Client: The target is the molybdopterin synthase sulfur carrier subunit from Pseudomonadota: MPTPSTSEKNLAILYFASLAEQAGKDEETIRFNGDNLTELYQTLSAQYGFKLAQTKLAVAINHHITNWQTPLQDGDIVAFIPPVAGG

The starting nanobody is: QVQLQESGGGLVQAGGSLRLSCTTSGFTSLMYLISWFRQAPGEEREFVGEILDVGIPLRYADSVKGRFTISRDNAKNTFYLQMNSLKTEDTAVYYCARRDLGLGGGGSRRYDPWGQGTQVTVSS

In silico complex, binder last:
Amino acid sequence: MPTPSTSEKNLAILYFASLAEQAGKDEETIRFNGDNLTELYQTLSAQYGFKLAQTKLAVAINHHITNWQTPLQDGDIVAFIPPVAGG
Amino acid sequence: QVQLQESGGGLVQAGGSLRLSCTTSGFTSLMYLISWFRQAPGEEREFVGEILDVGIPLRYADSVKGRFTISRDNAKNTFYLQMNSLKTEDTAVYYCARRDLGLGGGGSRRYDPWGQGTQVTVSS
């Protein structure tokens, strides 16, 4: 069974476009105990009042576009990528 | 140690198309942006657009939106600026530049390195 420290993760979060505006920052480092990207986005969305649904976003971990079910690992760099603005 | 090199500039008639390349070399564990800028004689450097290293375009300047597209060729570590429906006001030296992201809360908003630039001339 994992120790409590193995579930806790140090994540770098990158925000772009409207997400950066709503968060008031382009990036931050957080400690996070959740398991996946959906849980992370729900948490951050509640914190900052994000208007975009996760279905409108691409998500990347490190240098790879990934899916919302990908497990989070300590040290991950997570990017939430809105669509290019139409206008 | 990271280097950028633009290519593909030249002379093109108004209404024509041109594709610029930005080839990156060197290794990094950080995510990064590739941004295109341009500078006409006597003008300040103007942002054109940018793409995240994973190949997702993030934004374009209003002056080029709908005409220019930024993309990546993963196999060649090359980023492209496809320029369509060119106008004489698009004449400029075009630069690609890189900005690393996620630098431990101190993320730089400075671009480093920059390419040397490639001239695009749009004739009427």

Consultant: All structures and binding effects here are computed rather than measured, so they may be mistaken.

Client: True or false: compared with the starting nanobody, Leu58Ile changes binding very little.

Consultant: False; predicted binding improves. In CDR2, both leucine and isoleucine rest against the target's Phe16. The contact alone doesn't explain the gain, though isoleucine's different branching may fit the ring better. This candidate becomes the current lead.

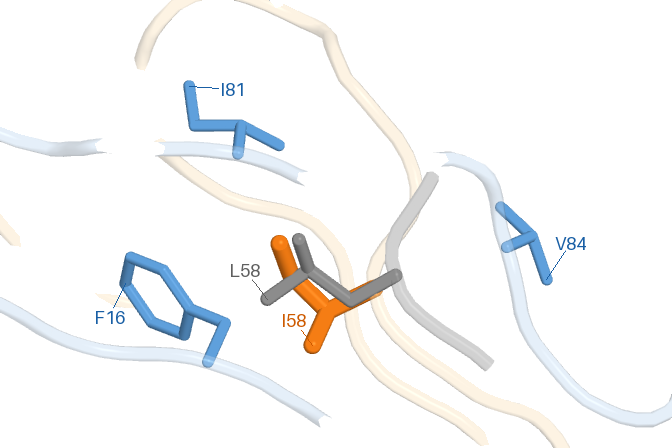
Leu58Ile, with the old side chain in gray, the new one in orange, and target residues Phe16, Ile81 and Val84 in blue. The close-ups each come from a single predicted structure, whose polar contacts are dashed; only those that persist from model to model count as bonds in the text.

Client: Weaker or stronger: the binder with Leu52Tyr?

Consultant: Much weaker, in the prediction. Leu52 in CDR2 nestles against the target's Phe16 and Ile81, while the tyrosine candidate has no reliable bound structure. A large ring with a polar tip probably overfills this nonpolar spot.

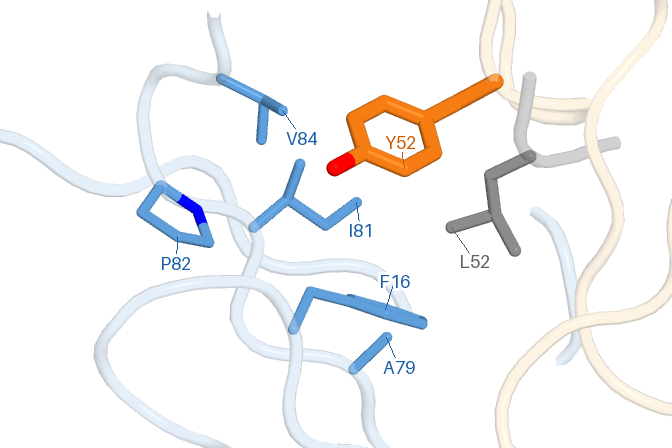
Leu52Tyr beside target residues Phe16, Ala79 and Ile81.

Client: Judge the Met31Leu candidate: does binding drop?

Consultant: Yes, predicted binding drops sharply. Met31 in CDR1 touches the target's Leu14, Asn62, Ile77 and Ala79. Leucine is also hydrophobic, yet yields no convincing complex, which suggests that methionine's slender, flexible shape matters.

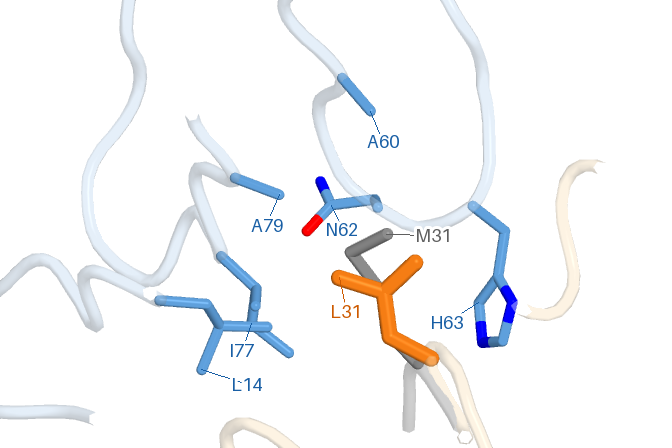
Met31Leu among target residues Leu14, Asn62, Ile77 and Ala79.

Client: Would Pro57Val be a step backward?

Consultant: No, the prediction is more like standing still. Pro57 in CDR2 only grazes the target's Val84. Valine sits more fully against it, and the binder's Gly104 gains a backbone hydrogen bond to target Glu27, but with no clear net benefit. The current lead keeps proline.

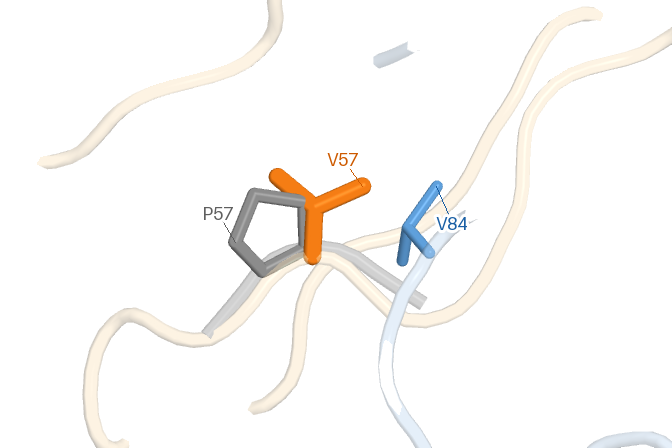
Pro57Val next to the target's Val84.

Client: What's the effect of Ile58Tyr on binding?

Consultant: Negative, and predicted to be strongly so. Isoleucine leans on the target's Phe16, but with tyrosine the binder's placement becomes uncertain. Although aromatic rings can stack, this position seems to prefer a smaller aliphatic side chain, isoleucine ahead of leucine.

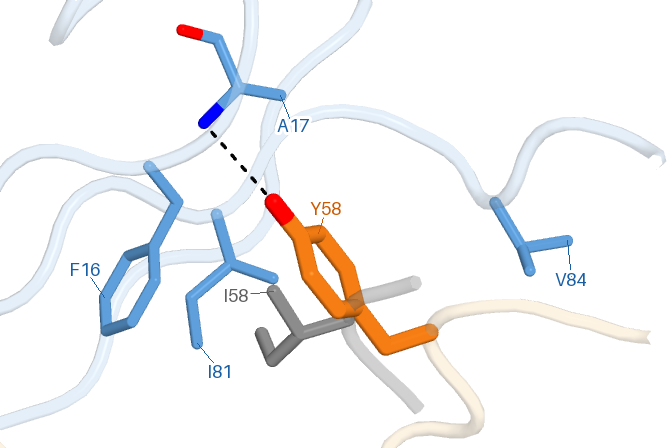
Ile58Tyr with target residues Phe16, Ala17, Ile81 and Val84.

Client: Does Met31Asp impair binding?

Consultant: Yes, modelled binding is severely impaired. No dependable arrangement replaces methionine's fit against the target's Leu14, Asn62, Ile77 and Ala79. Aspartate is probably too short, and its charge would be costly to bury in this mostly nonpolar patch.

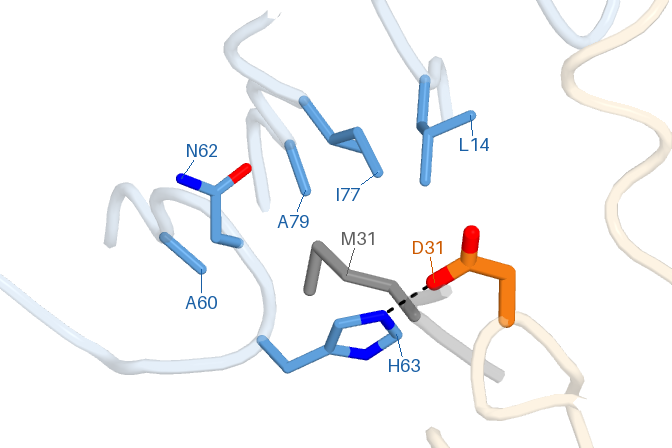
Met31Asp among target residues Leu14, Asn62, Ile77 and Ala79.

Client: True or false: compared with the current lead, Leu33Pro changes binding very little.

Consultant: False; computed binding deteriorates greatly. Leu33 in CDR1 only brushes the target's Phe16, yet proline leaves no trustworthy complex. Proline restricts the backbone and lacks an amide hydrogen, so it may distort the binder itself.

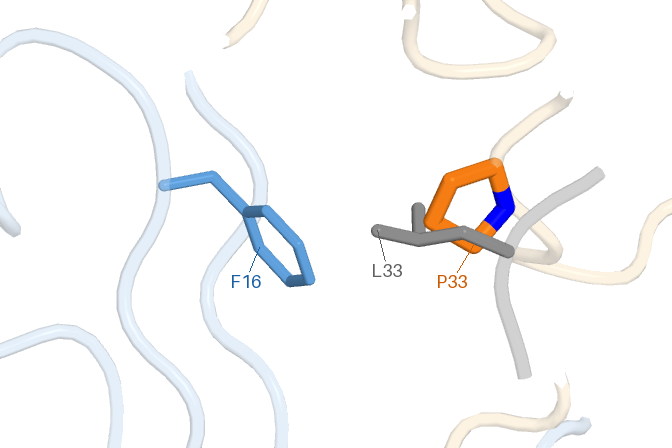
Leu33Pro near the target's Phe16.

Client: Weaker or stronger with Pro57Ile?

Consultant: Weaker, as predicted for this candidate. Like valine, isoleucine turns proline's light touch on target Val84 into fuller packing. Neither helps, so that packing appears to offer little, and the contacts don't explain why isoleucine fares worse.

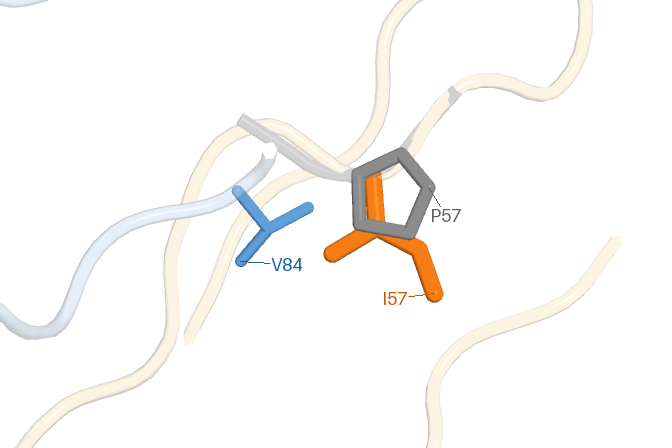
Pro57Ile next to the target's Val84.

Client: Judge Val54Asn: does binding drop?

Consultant: Yes, it is expected to drop steeply. Val54 in CDR2 lies along the target's His63, His64 and Ile65, whereas the asparagine candidate cannot be placed with confidence. A polar amide may give up its water here without finding good hydrogen-bond partners.

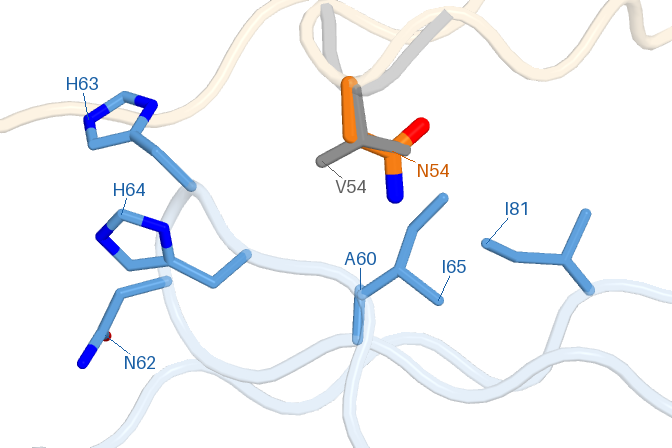
Val54Asn, overlaid on the earlier design's pose, with target residues His63, His64 and Ile65.

Client: Would Asp53Leu be a step backward?

Consultant: Yes, predicted binding worsens considerably. Asp53 in CDR2 hydrogen-bonds to the target's His63. Leucine's side chain cannot do that, which is a plausible reason why no reliable complex emerges.

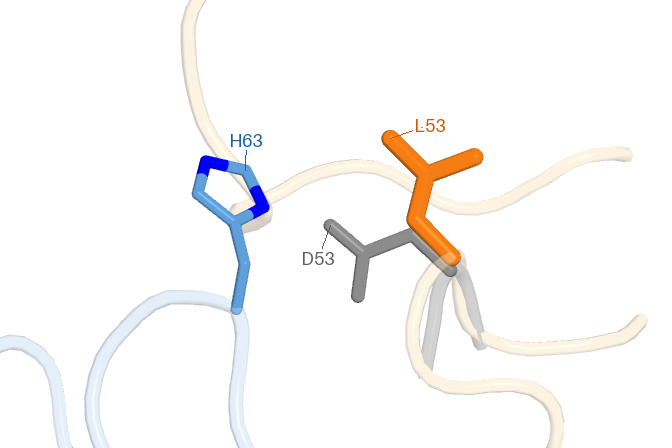
Asp53Leu, overlaid on the earlier design's pose, with the target's His63.

Client: What's the effect of Gly102Ile?

Consultant: Negative, by prediction. Gly102 in CDR3 makes a backbone hydrogen bond to the target's Glu27. Isoleucine merely skims that residue, and the binder's neighbouring Leu101 loses its packing against target Phe16. The loop may need glycine's flexibility to make both contacts.

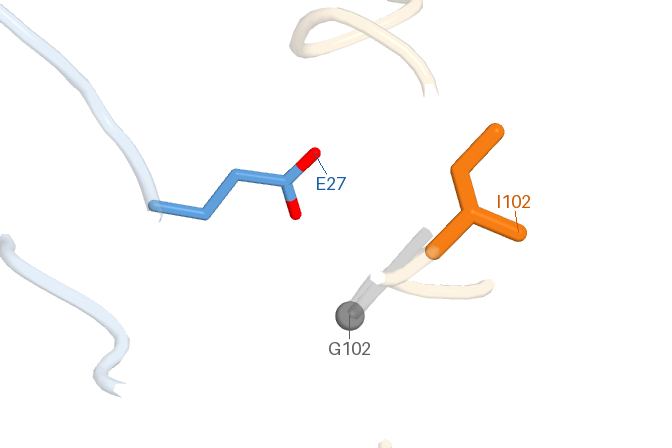
Gly102Ile near the target's Glu27, with the old binder overlaid on the new pose.

Client: Does Val54Tyr impair binding?

Consultant: Yes, computed binding is badly impaired. Valine's fit along target residues His63 to Ile65 gives way to an uncertain placement. Taken with asparagine, this suggests that the side chain must be both compact and nonpolar.

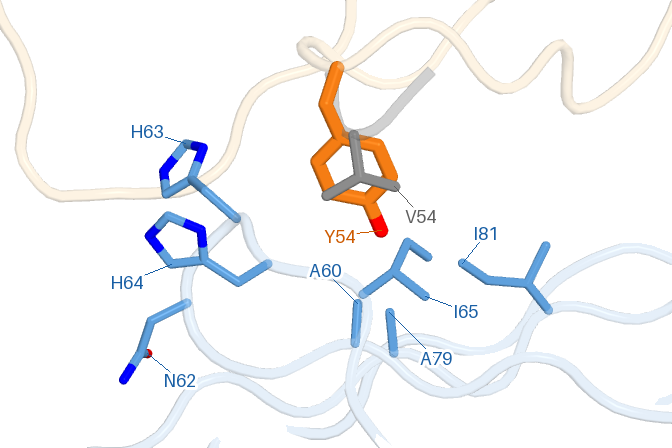
Val54Tyr with target residues Ala60, His63, His64 and Ile65.

Client: True or false: Asp53Glu makes very little difference to binding.

Consultant: False; modelled binding improves. Glutamate keeps the hydrogen bond to the target's His63 that leucine's side chain cannot offer. Its extra methylene may let the carboxylate approach at a more comfortable angle. The current lead now carries Asp53Glu/Leu58Ile.

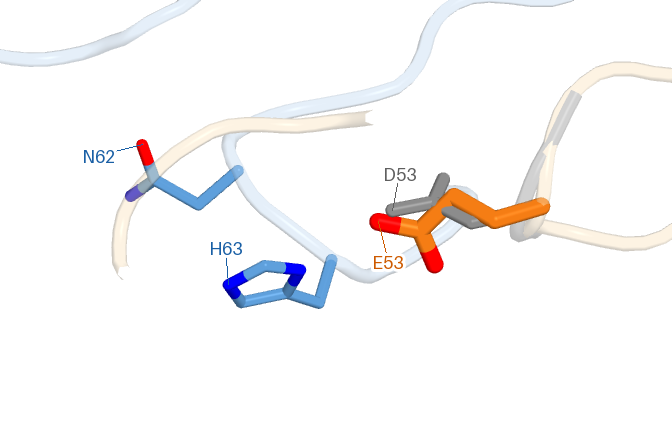
Asp53Glu beside target residues Asn62 and His63.

Client: Weaker or stronger: the binder with Gly102Phe?

Consultant: Far weaker, the prediction says. Glycine bonds through its backbone to target Glu27, while phenylalanine gives no credible bound arrangement. As with isoleucine, a bulky side chain probably interferes with the loop's shape.

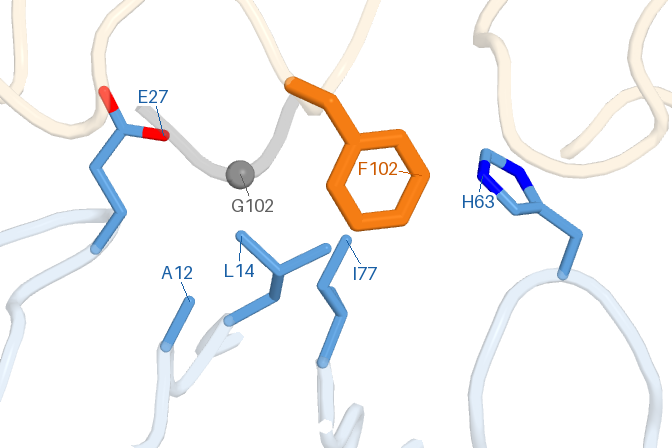
Gly102Phe with target residues Ala12, Leu14, Glu27, His63 and Ile77.

Client: Judge the Leu30Ile candidate: does binding drop?

Consultant: Yes, predicted binding falls a long way. Either side chain at this CDR1 position only grazes the target's His63 and Ile77. A backbone hydrogen bond to His63 shifts from the binder's Thr28 to its Ser29, hinting at loop movement, but that hardly accounts for so large a loss.

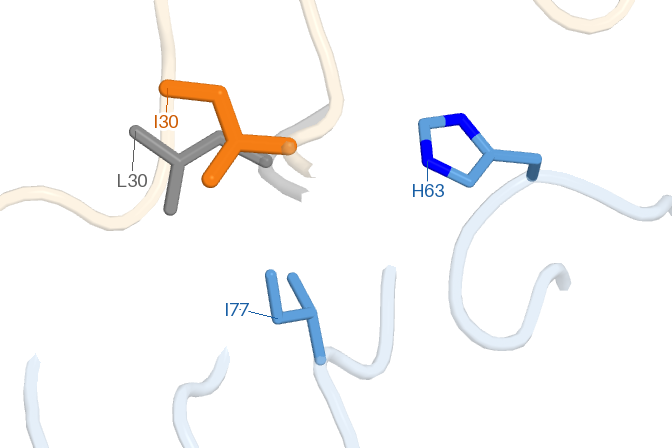
Leu30Ile near target residues His63 and Ile77.

Client: Would Ser29Gln be a step backward?

Consultant: Yes, a large one in predicted binding. In the current lead, Ser29 of CDR1 lightly touches the target's His63 and Ile77. Glutamine makes a backbone hydrogen bond to His63, so the contacts leave the decline unexplained.

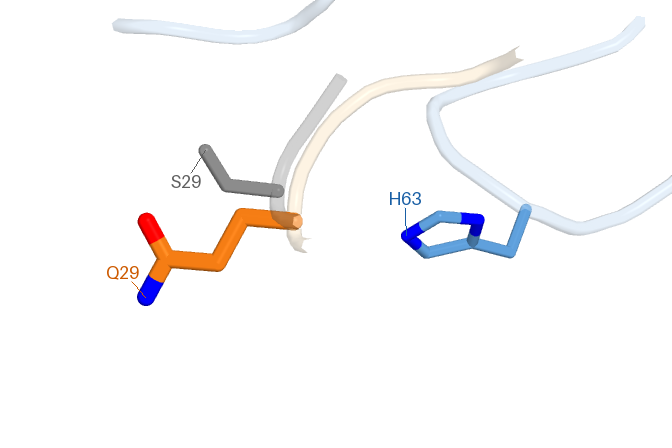
Ser29Gln beside the target's His63.

Client: What's the effect of Leu103Trp?

Consultant: Positive, in the prediction. Leu103 in CDR3 scarcely reaches the target's Glu27. Tryptophan spreads across target residues Asn10, Leu11, Ala12, Thr29, Gly75 and Ile77, mostly on strands. Its broad, flat ring likely helps by covering surface that leucine leaves unused. The mutation joins the current lead.

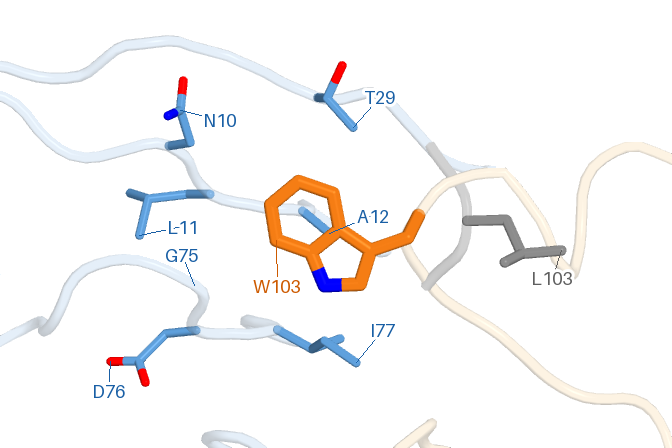
Leu103Trp with target residues Asn10, Leu11, Ala12, Thr29, Gly75 and Ile77.

Client: Does Met31Tyr impair binding?

Consultant: Yes, expected binding suffers heavily. Methionine fits among the target's Leu14, Asn62, Ile77 and Ala79, but tyrosine produces no dependable complex. With branched, charged and aromatic replacements all faring poorly, the site seems to need a slim, flexible, nonpolar chain.

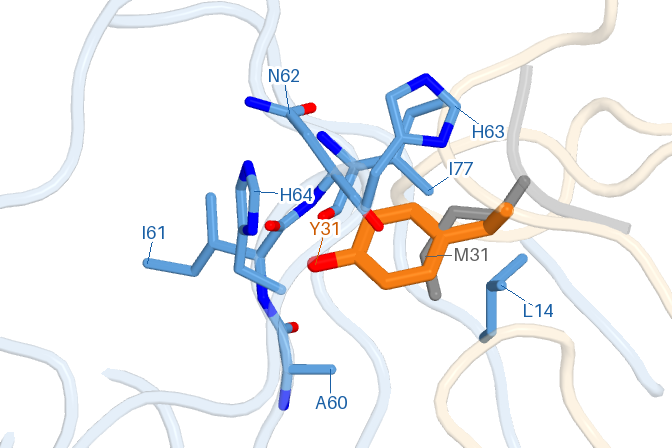
Met31Tyr, overlaid on the earlier design's pose, with target residues Leu14, Asn62 and Ile77.

Client: Which design comes out best overall?

Consultant: The one carrying Asp53Glu/Leu58Ile/Leu103Trp. It is predicted to bind far better than the starting nanobody, and its interface is modelled with confidence. Its sequence is: QVQLQESGGGLVQAGGSLRLSCTTSGFTSLMYLISWFRQAPGEEREFVGEILEVGIPIRYADSVKGRFTISRDNAKNTFYLQMNSLKTEDTAVYYCARRDLGWGGGGSRRYDPWGQGTQVTVSS

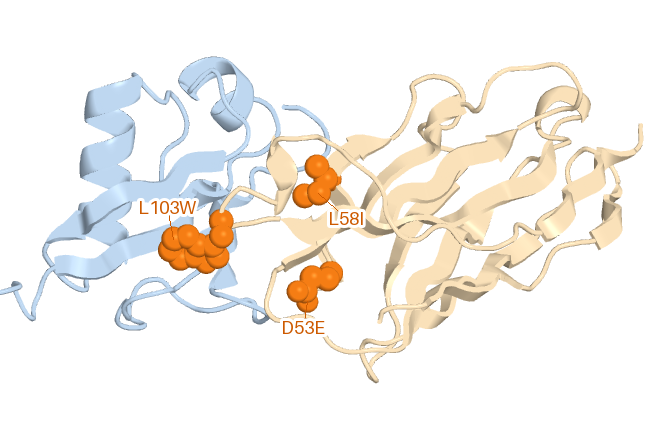
The whole final complex, with the target in pale blue, the binder in pale orange and the Asp53Glu/Leu58Ile/Leu103Trp side chains as orange spheres.

Client: What does this target want from a binder?

Consultant: The predictions favor closely fitted nonpolar side chains. On the binder, that means flexible Met31 against the target's Leu14 and Ile77, aliphatic Leu52 and Ile58 against its Phe16, compact Val54 along its His63 loop, and broad Trp103 over the strands around its Ala12. For polar contacts, they favor an acid at binder position 53, preferably glutamate, for target His63, and glycine at 102 for the backbone bond to target Glu27. The binder's Arg109 also forms a salt bridge with target Asp26, though no candidate tests it.

They argue against tyrosine at binder positions 31, 52, 54 and 58, polar replacements at 31 and 54, bulk at 102 and proline at 33. CDR1 looks best left alone, since even conservative mutations there are costly. An added contact, as at positions 29 and 57, is no guarantee of better predicted binding.